The target is an acylphosphatase from Synergistota: MGDHKCVRVIITGIVQGVGFRWRARRTAMALDVHGWIRNRPDGSVEAVLQGPSNLVDEMLDWVSKGPPGAVVMGITTSPCEADPDLPDFQILGSG

The starting binder is an antibody Fv: VH: QVQLVQSGAEVKKPGASVKVSCKAFGYTFTKYLMHWVRQAPGQGLEWVGWIAPLIGKTNYAQKFQGRVTMTRDTSISTAYMELSRLRSDDTAVYYCARDLPLDWAFAIWGQGTMVTVSS VL: DIQMTQSPSSVSASVGDRVTIACRASESIGNDLNWYQQRPGKAPQLLIYAASFLHSGVPSRFSGSGSGTDFTLTINSLQPEDFATYYCQQEFLEPFTFGGGTKLEIK

Structure prediction before any mutation:
């Protein structure tokens, strides 16, 4: 059992309409990172990433680059309270 | 270099099962989804499903639910697809392919495994 | 399931011609559209990802455009090695579906 963490992420830039959420889900499923991702009305993307610290860090590295067509201009992270019952990685509606 | 090498061609009778293997080289097997795609002779491509090798989680196209099982052995970087209760319209080349997301490079395809189902 | 409709199903063209292949999704898929080339007896090879980005090593005569539901693959100055079948594929929502293919025959 390695170090575990939960990170909340706000991603700004040209990040909606570029496949960010769907590609993030596939990356998270491959890495067994749990949480969720959604578009925000202000044009940013919000995610919660939870799992082993090294795998969350790999997911954050992907987020910083984004998928093809994205231009990530800023990332804000903050800790979140771990929820061991998160089932997988989900795409949520805009909120 | 990165490549996927699949098991050899199979000839099966209707009602049998087939298990195709896909061995990965040149990358960390557990970091990427592995997809399976099939192509009947003279036909287009059809997605079968994926496996996440780290934990063995799978997602199958509805058409294959109940007949397909995808597994892996991480110690030898090998994915497997087993299709049961074969019928003649399962005759196809079965490909494994690696997902894109972390690597910006195209997902790598295996060379294909021909599965022929005939009486 | 998201249906992908390709047109035409086949085309014959001469070396040097410009060829355009259309792909339509049954619902919006943003830019989550890939194009593959498949030569006879070979596995598919990625040409274009995210609707318009050329995969490494793909000649610049290939280009892709579109978003939402309507997409095109264009081959400028067709070469003999471009004889193949071309498939579009959406990666927006599982099951990841493919178009029916377009067979390009060189005269």
């Amino acid at each position: 059992m390695g170090d575990h963490k939960c990170v909340r992420v706000i991603i700004t830039g040209i990040v909606q309409g570029v496949g960010f959420r769907w590609r993030a889900r596939r990356t998270a499923m491959a890495l067994d990172v749990h949480g969720w991702i959604r578009n925000r009305p202000d044009g940013s993307v919000e995610a919660v990433l939870q799992g082993p610290s090294n795998l969350v860090d790999e997911m954050l590295d992907w987020v910083s680059k984004g998928p093809p067509g994205a231009v990530v201009m800023g990332i804000t992270t903050s800790p979140c309270e771990a929820d061991p019952d998160l089932p997988d990685f989900q795409i949520l509606g805009s909120g | 270099q990165v490549q996927l090498v699949q098991s050899g061609a199979e000839v099966k009778k209707p009602g049998a099962s087939v298990k195709v293997s896909c061995k990965a080289f040149g990358y960390t097997f557990t970091k990427y989804l592995m997809h399976w795609v099939r192509q009947a002779p003279g036909q287009g491509l059809e997605w079968v499903g994926w496996i996440a090798p780290l934990i063995g989680k799978t997602n199958y196209a509805q058409k294959f639910q109940g007949r397909v099982t995808m597994t892996r052995d991480t110690s030898i970087s090998t994915a497997y697809m087993e299709l049961s209760r074969l019928r003649s319209d399962d005759t196809a080349v079965y490909y494994c392919a690696r997902d894109l997301p972390l690597d910006w490079a195209f997902a790598i395809w295996g060379q294909g495994t021909m599965v022929t189902v005939s009486s | 399931d998201i249906q992908m409709t390709q047109s035409p199903s086949s085309v014959s063209a001469s070396v040097g011609d410009r060829v355009t292949i259309a792909c339509r999704a049954s619902e919006s898929i943003g830019n989550d559209l890939n194009w593959y080339q498949q030569r006879p007896g070979k596995a598919p090879q990625l040409l274009i990802y995210a609707a318009s980005f050329l995969h490494s090593g793909v000649p610049s005569r290939f280009s892709g455009s579109g978003s939402g539901t309507d997409f095109t693959l264009t081959i400028n100055s067709l070469q003999p090695e471009d004889f193949a079948t071309y498939y579009c594929q959406q990666e927006f929502l599982e099951p990841f579906t493919f178009g029916g293919g377009t067979k390009l025959e060189i005269k």

Binder residues carry the prefix H: or L: for the heavy or light chain, and target residues have none. Numbering is sequential along each chain and follows no antibody scheme. All structures and effects on binding are computed rather than measured, and they may be mistaken.

The site is largely helical. It combines a basic patch at R23 and R26 with the aromatic W22 and W62, a nonpolar stretch from M29 to L31, and a loop carrying P68. The starting design, which serves as the first lead, meets the arginines with acidic side chains and covers much of the rest with hydrophobic ones.

## Round 1: H:D99S/L:E91D

H:D99 in CDR-H3 forms a salt bridge with R26, while L:E91 in CDR-L3 pairs with R23 and R26. The double mutation is expected to hurt. The variant cannot be placed reliably on the target, so its contacts are unknown. Removing one carboxylate and shortening the reach of another may leave the arginines less well compensated, but this round cannot separate the effects.

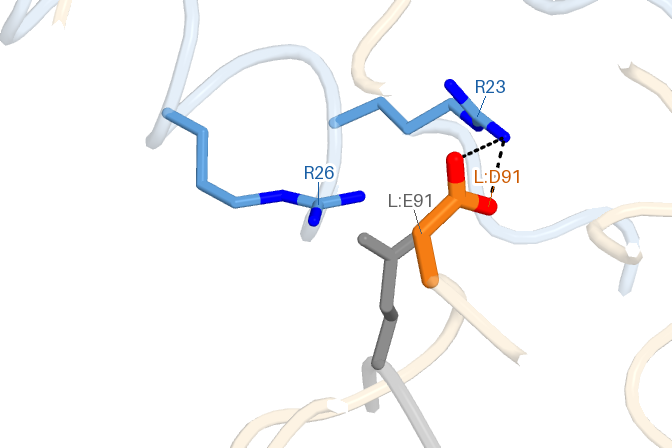
L:E91D beside R23 and R26, with the old side chain in gray, the new one in orange and the target residues in blue. Each close-up shows one of several predicted models, with close polar atoms joined by dashes; only those that persist from model to model count as bonds in the text.

## Round 2: H:K57R/L:E91D

The same shortening of L:E91, the partner of R23 and R26, now accompanies a change at H:K57, a CDR-H2 residue that lies against M29 and pairs with D88. The calculation disfavors the combination, and no dependable pose emerges. Both mutations preserve charge, so side-chain geometry may be responsible, although neither can be blamed individually.

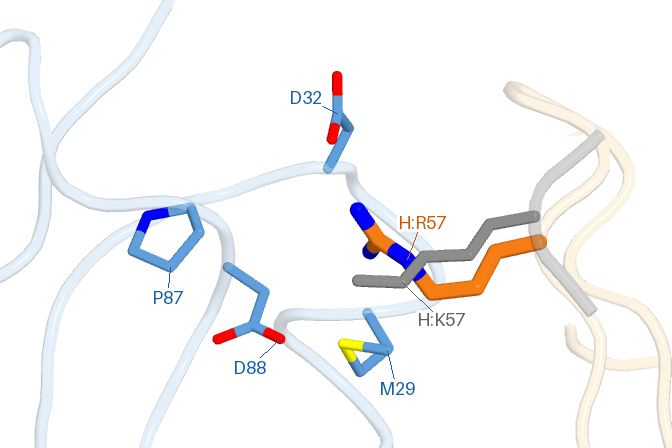
H:K57R with M29, D32, P87 and D88 of the target.

## Round 3: L:A50K/L:F92D

L:A50 in CDR-L2 sits against P68, and L:F92 in CDR-L3 rests on W22. Putting charges at both positions is expected to reduce affinity sharply. The new arrangement is unresolved. Proline and tryptophan rings offer mostly nonpolar surface, which would probably do little to repay the cost of stripping water from a charged group.

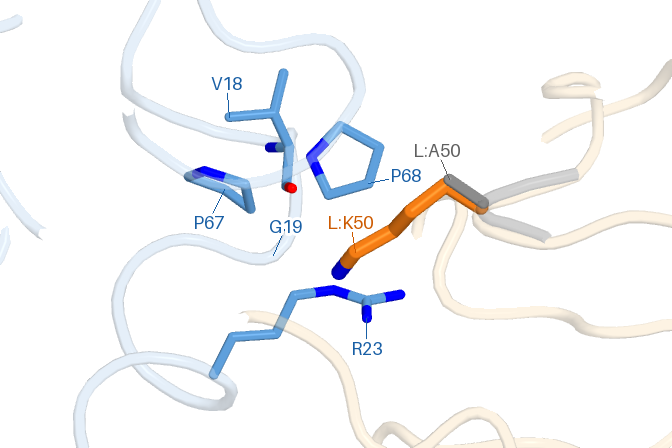
L:A50K laid onto the lead's pose, near G19, R23, P67 and P68.

## Round 4: H:D99W

Tryptophan replaces the CDR-H3 aspartate that pairs with R26. The modelled interface deteriorates, and the Fv has no well-defined position. An indole can stack against arginine, but here that possibility apparently fails to make up for the lost charge or the added bulk.

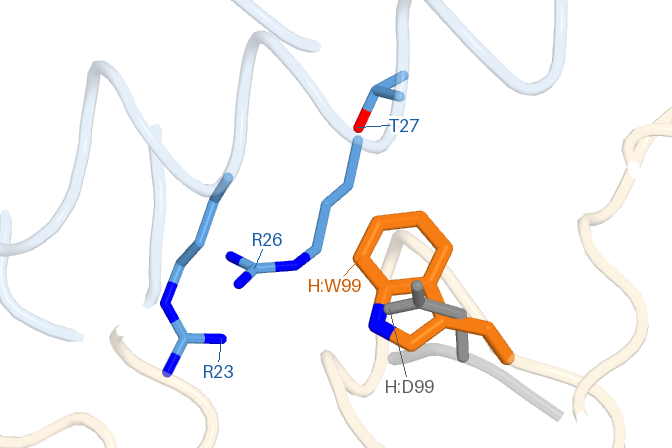
H:D99W alongside R23, R26 and T27.

## Round 5: H:L33K

H:L33 in CDR-H1 nestles against R26, M29 and A30. Lysine in its place is disfavored by the calculation. No new contacts can be assigned, but a positive charge seems a poor neighbor for an arginine and a nonpolar stretch of helix.

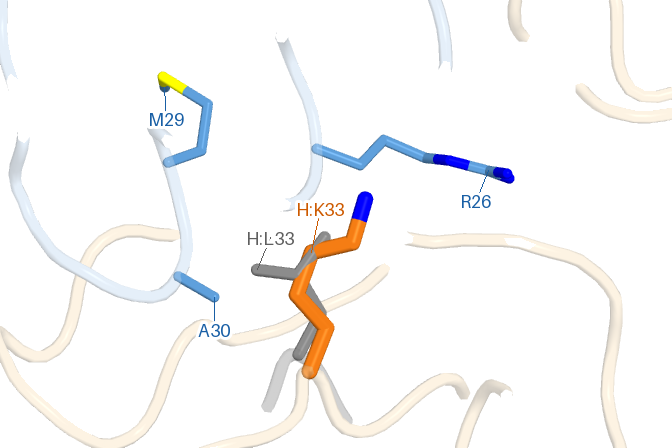
H:L33K overlaid on the lead's pose, with R26, M29 and A30.

## Round 6: H:P101Y

H:P101 in CDR-H3 makes a hydrogen bond through its backbone to W62. Changing it to tyrosine is expected to reduce affinity, and the resulting pose is uncertain. Tyrosine has the same backbone carbonyl, so the cost may come from losing proline's restraint on the loop or from having to fit a large ring.

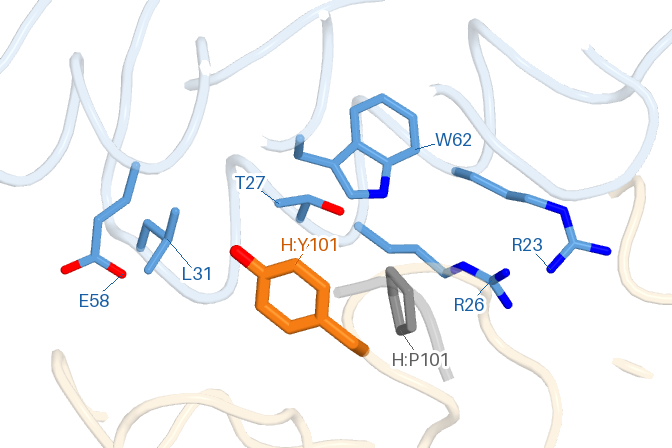
H:P101Y placed on the lead's pose, among R26, T27, L31, E58 and W62.

## Round 7: H:T30V/L:E94R

H:T30 in CDR-H1 only grazes A30, whereas L:E94 in CDR-L3 forms a salt bridge with R25. Together the mutations are expected to hurt. The model does not settle on a binding geometry. Reversing the charge opposite R25 is a plausible cause, though a contribution from the valine cannot be excluded.

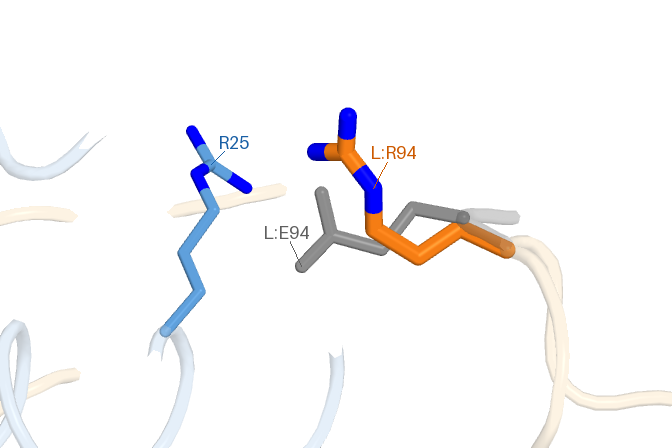
L:E94R and the target's R25.

## Round 8: H:L33W

The leucine touching R26, M29 and A30 now becomes tryptophan. This mutation is disfavored by the calculation, with no trustworthy contacts to inspect. Since both lysine and tryptophan fall behind leucine, the position seems to suit a nonpolar side chain of moderate size.

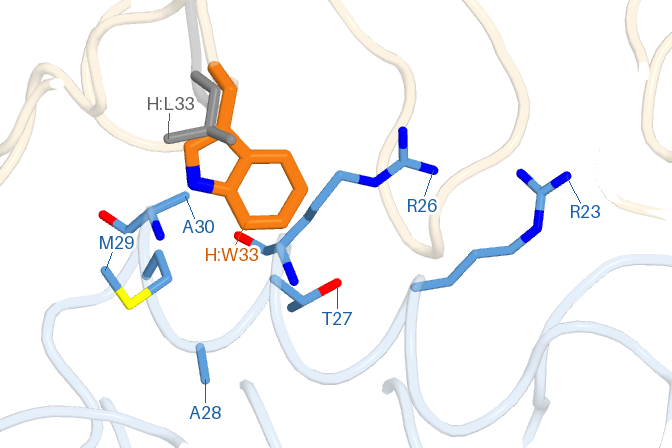
H:L33W superimposed on the lead's pose, beside R23 and the stretch from R26 to A30.

## Round 9: H:I55L/L:F96Y

H:I55 in CDR-H2 contacts the target's D32, and L:F96 in CDR-L3 leans on R26. With one branch point moved and a hydroxyl added, the modelled interface deteriorates. There is no reliable pose, and the original contacts do not explain the cost of such conservative changes.

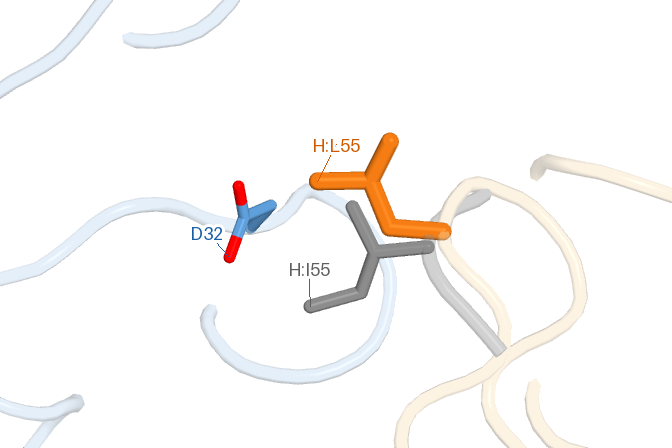
H:I55L next to the target's D32.

## Round 10: L:E91W

Tryptophan takes the place of the glutamate that bridges R23 and R26. The mutation is expected to hurt badly, and the variant's placement is undetermined. The likely difficulty is that it both removes a countercharge from the basic patch and pushes a bulky ring toward it.

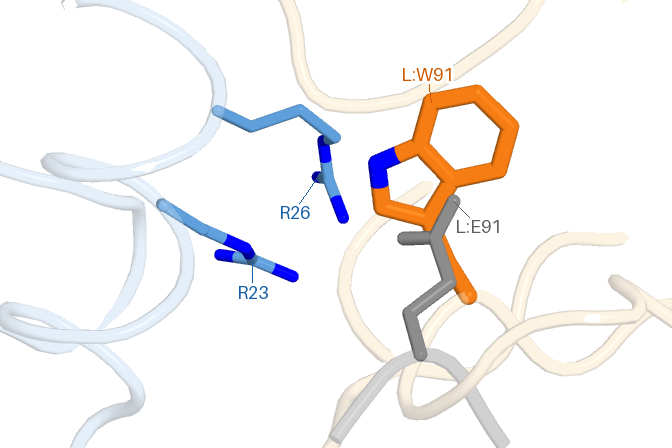
L:E91W shown with R23 and R26.

## Round 11: H:P101M/H:W104I

Both mutations fall in CDR-H3, where the backbone of H:P101 bonds to W62 and H:W104 covers P68. The calculation strongly disfavors the pair and gives no firm picture of the complex. A looser loop and a smaller surface against P68 could each contribute.

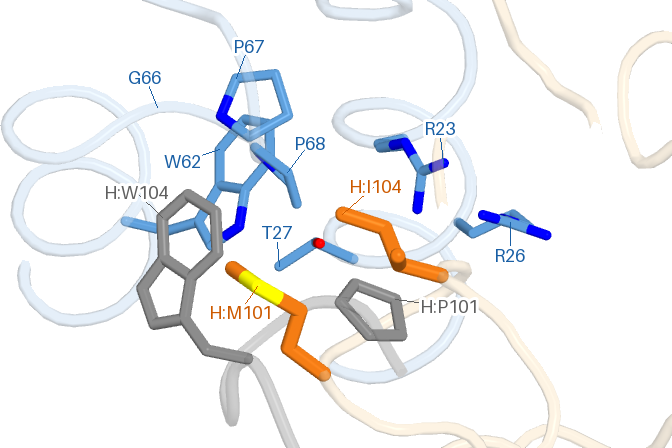
H:P101M/H:W104I laid onto the lead's pose, near R23, R26, W62 and the loop from G66 to P68.

## Round 12: H:D99S

Serine replaces the aspartate paired with R26, this time with no accompanying mutation. It is expected to reduce affinity, and the new contacts remain unknown. H:D99S could therefore account for round 1 without any harm from L:E91D. Small serine and large tryptophan both lose ground, which points to the missing negative charge as their shared problem.

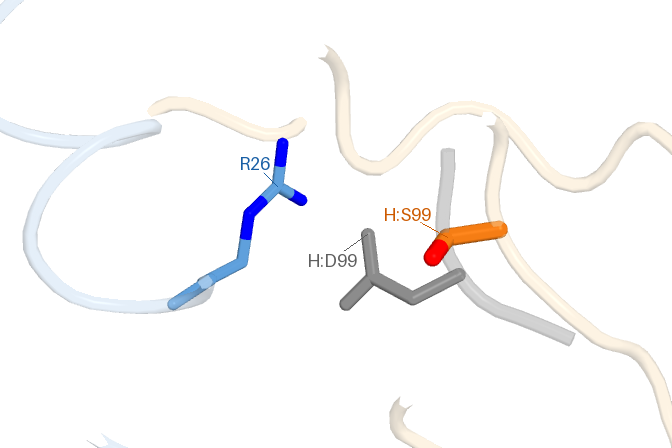
H:D99S overlaid on the lead's pose, beside R26.

## Round 13: H:P101Y/L:A50R

H:P101, whose backbone bonds to W62, changes together with L:A50, which touches P68. The modelled interface deteriorates severely, leaving no credible pose. The drop exceeds that of H:P101Y alone, suggesting an added cost from the arginine. As may be true of lysine in round 3, a long cation probably fits poorly beside P68. The starting design is still the current lead.

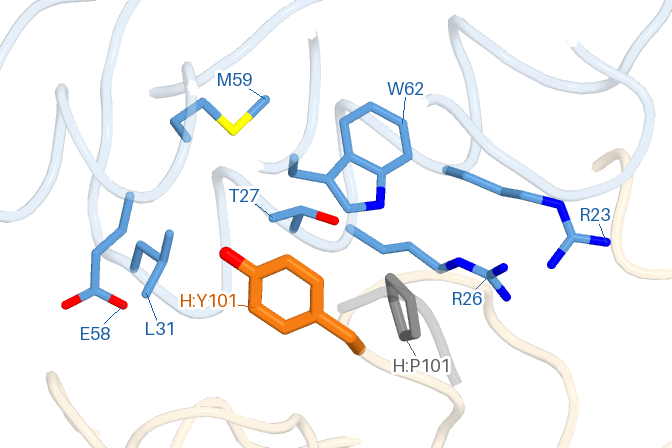
H:P101Y set on the lead's pose, with T27, L31, E58, M59 and W62.

## Round 14: L:D32F

L:D32 in CDR-L1 forms a salt bridge with R23. Replacing it with phenylalanine is expected to enhance affinity, and the variant becomes the current lead.

The ring lies against G19, W22 and R23. Elsewhere, H:L33 and L:E91 lose their packing against R26, and H:K57 loses its contact with M29. Burying a broader surface apparently outweighs these losses and that of the salt bridge. Arginine offers an aliphatic stem and a flat guanidinium face as well as a charge, so a ring can be a good partner for it.

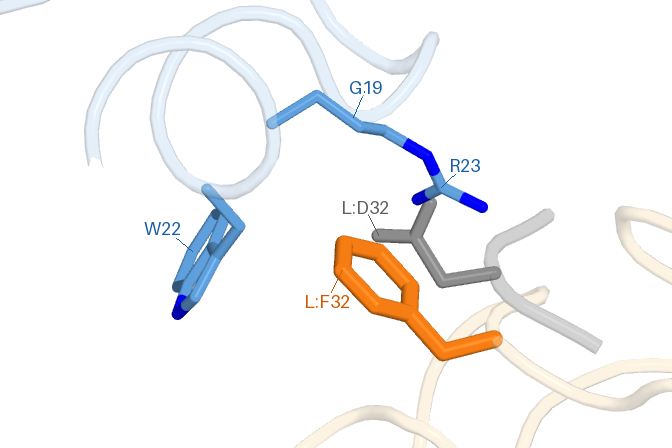
L:D32F with G19, W22 and R23.

## Round 15: H:L102Q

H:L102 in CDR-H3 makes a nonpolar contact with W62. Glutamine here is strongly favored by the calculation and joins L:D32F in the current lead.

The new side chain stays against W62, reaches K65, and forms hydrogen bonds to the backbone of W62 and G66. Where a helix gives way to a loop, backbone groups often lack partners, and an amide can satisfy them as leucine cannot. That probably explains much of the gain, although the whole pose also shifts. H:W50 moves from M29 to A30, and H:I55 picks up the target's L31 and L55, while H:L33 leaves A30 and H:L54 leaves L31.

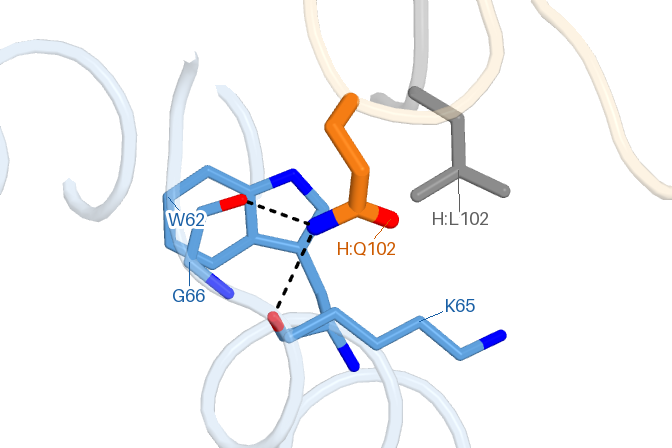
H:L102Q beside W62, K65 and G66.

## Round 16: H:A52N/L:E91D

H:A52 in CDR-H2 makes only glancing contact with A30. In the current lead, L:E91 holds R26 through a salt bridge and a hydrogen bond from its own backbone. The pair is expected to help, and both mutations are carried forward.

H:N52 forms a hydrogen bond to the backbone of A30, while L:D91 keeps the glutamate's interactions with R26. The added bond is a plausible source of the gain, but neither mutation is tested alone. L:E91D also appears in the disfavored pairs of rounds 1 and 2, so the shorter acid is best read as compatible with this background.

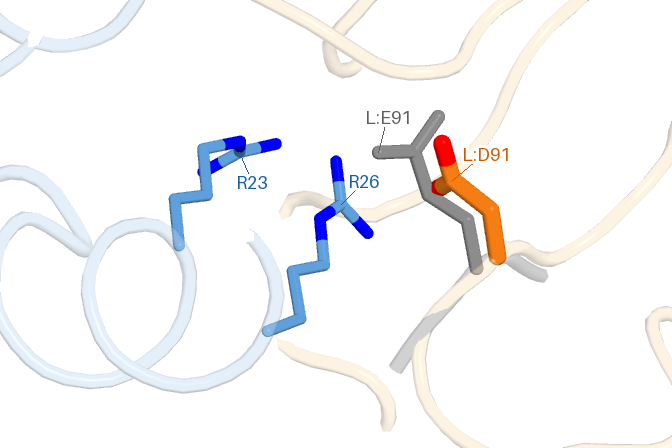
L:E91D near the target's R23 and R26.

## Round 17: H:K31R

H:K31 in CDR-H1 forms a salt bridge with E58. With arginine, predicted affinity is essentially unchanged, and the current lead keeps its lysine. H:R31 makes the same salt bridge, suggesting that either positive side chain can serve.

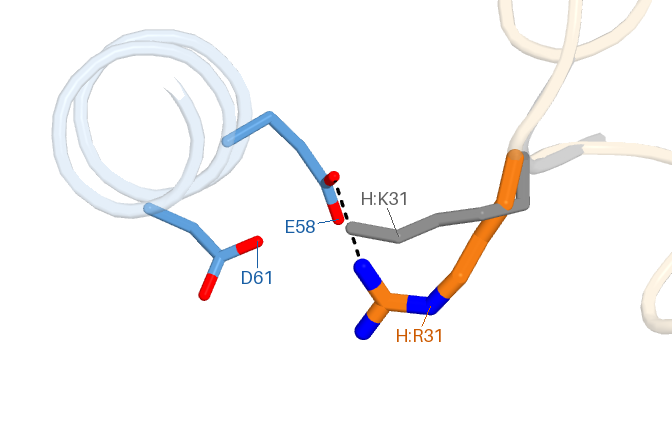
H:K31R with E58 and D61.

## Round 18: H:D103Y/L:F32L

H:D103 in CDR-H3 pairs with R23 and R26 and touches P68. L:F32 now spans W22, R23 and R26. Mutating both is expected to reduce affinity greatly, so the current lead stands.

H:Y103 rests against R23 and P68 without the salt bridges, and L:L32 reaches only R23. The hydrogen bond from L:N31 to R23 disappears, as does the contact between H:L54 and the target's L55. L:D91 gains a salt bridge with R23 and L:F96 meets R26, but these apparently do not compensate. Lost charge and reduced coverage are both likely causes, and their shares cannot be separated.

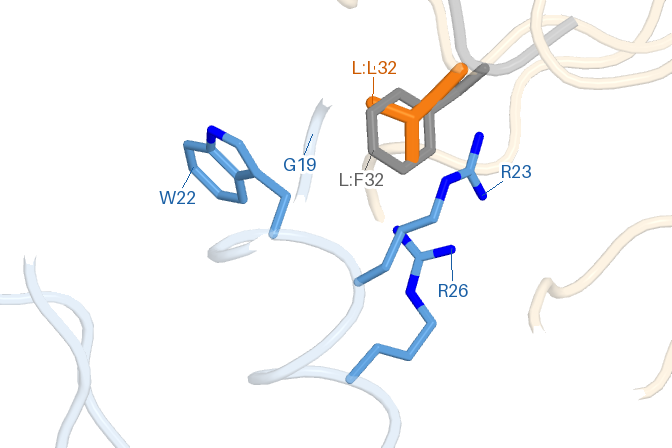
L:F32L among G19, W22, R23 and R26.

## The best design

The top-ranked design is the lead from round 16: VH: QVQLVQSGAEVKKPGASVKVSCKAFGYTFTKYLMHWVRQAPGQGLEWVGWINPLIGKTNYAQKFQGRVTMTRDTSISTAYMELSRLRSDDTAVYYCARDLPQDWAFAIWGQGTMVTVSS VL: DIQMTQSPSSVSASVGDRVTIACRASESIGNFLNWYQQRPGKAPQLLIYAASFLHSGVPSRFSGSGSGTDFTLTINSLQPEDFATYYCQQDFLEPFTFGGGTKLEIK

It carries H:A52N/H:L102Q/L:D32F/L:E91D. Relative to the start, this set is expected to enhance affinity substantially, and the interface is modelled with confidence.

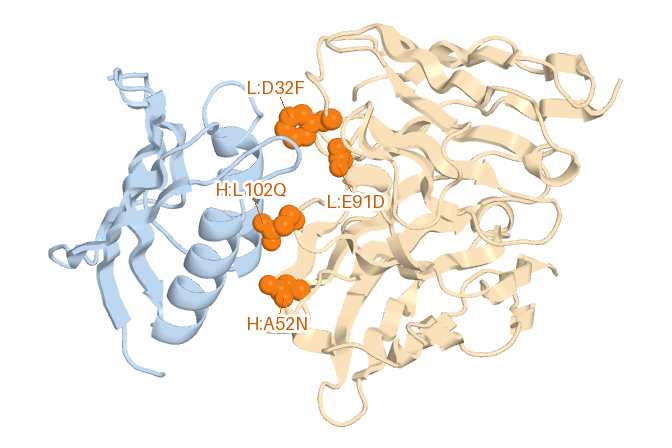
The whole final complex, with the target in pale blue, the binder in pale orange and the side chains that differ from the start as orange spheres.

## What this target wants

At R23 and R26, the predictions favor a mixture of acids and aromatic surface. H:D103 and L:D91 supply the salt bridges, and L:N31 adds a hydrogen bond. Phenylalanine at L:32 is preferred to aspartate and covers the arginines along with W22, which L:F92 also contacts.

Where target backbone is accessible, the predictions favor side-chain amides. Glutamine at H:102, bonding to W62 and G66, has the clearest support, while asparagine at H:52, bonding to A30, is supported only as part of a pair. Around these, the model places H:W50, H:L54, H:I55 and H:W104 over the nonpolar patch of A30, L31 and L55, and sets L:Y49, L:A50 and L:F53 against P68. H:K57 pairs with the target's D32, and either lysine or arginine at H:31 suits E58.

The predictions argue against tryptophan at L:91, loss of the acid at H:99, lysine or tryptophan at H:33, and tyrosine in place of H:P101, all tested singly in the starting background. With less certainty, because the evidence comes from paired mutations, they also favor keeping charged side chains out of L:50 and L:92, retaining the acids at L:94 and H:103, and preserving the aromatic rings at L:32 and H:104.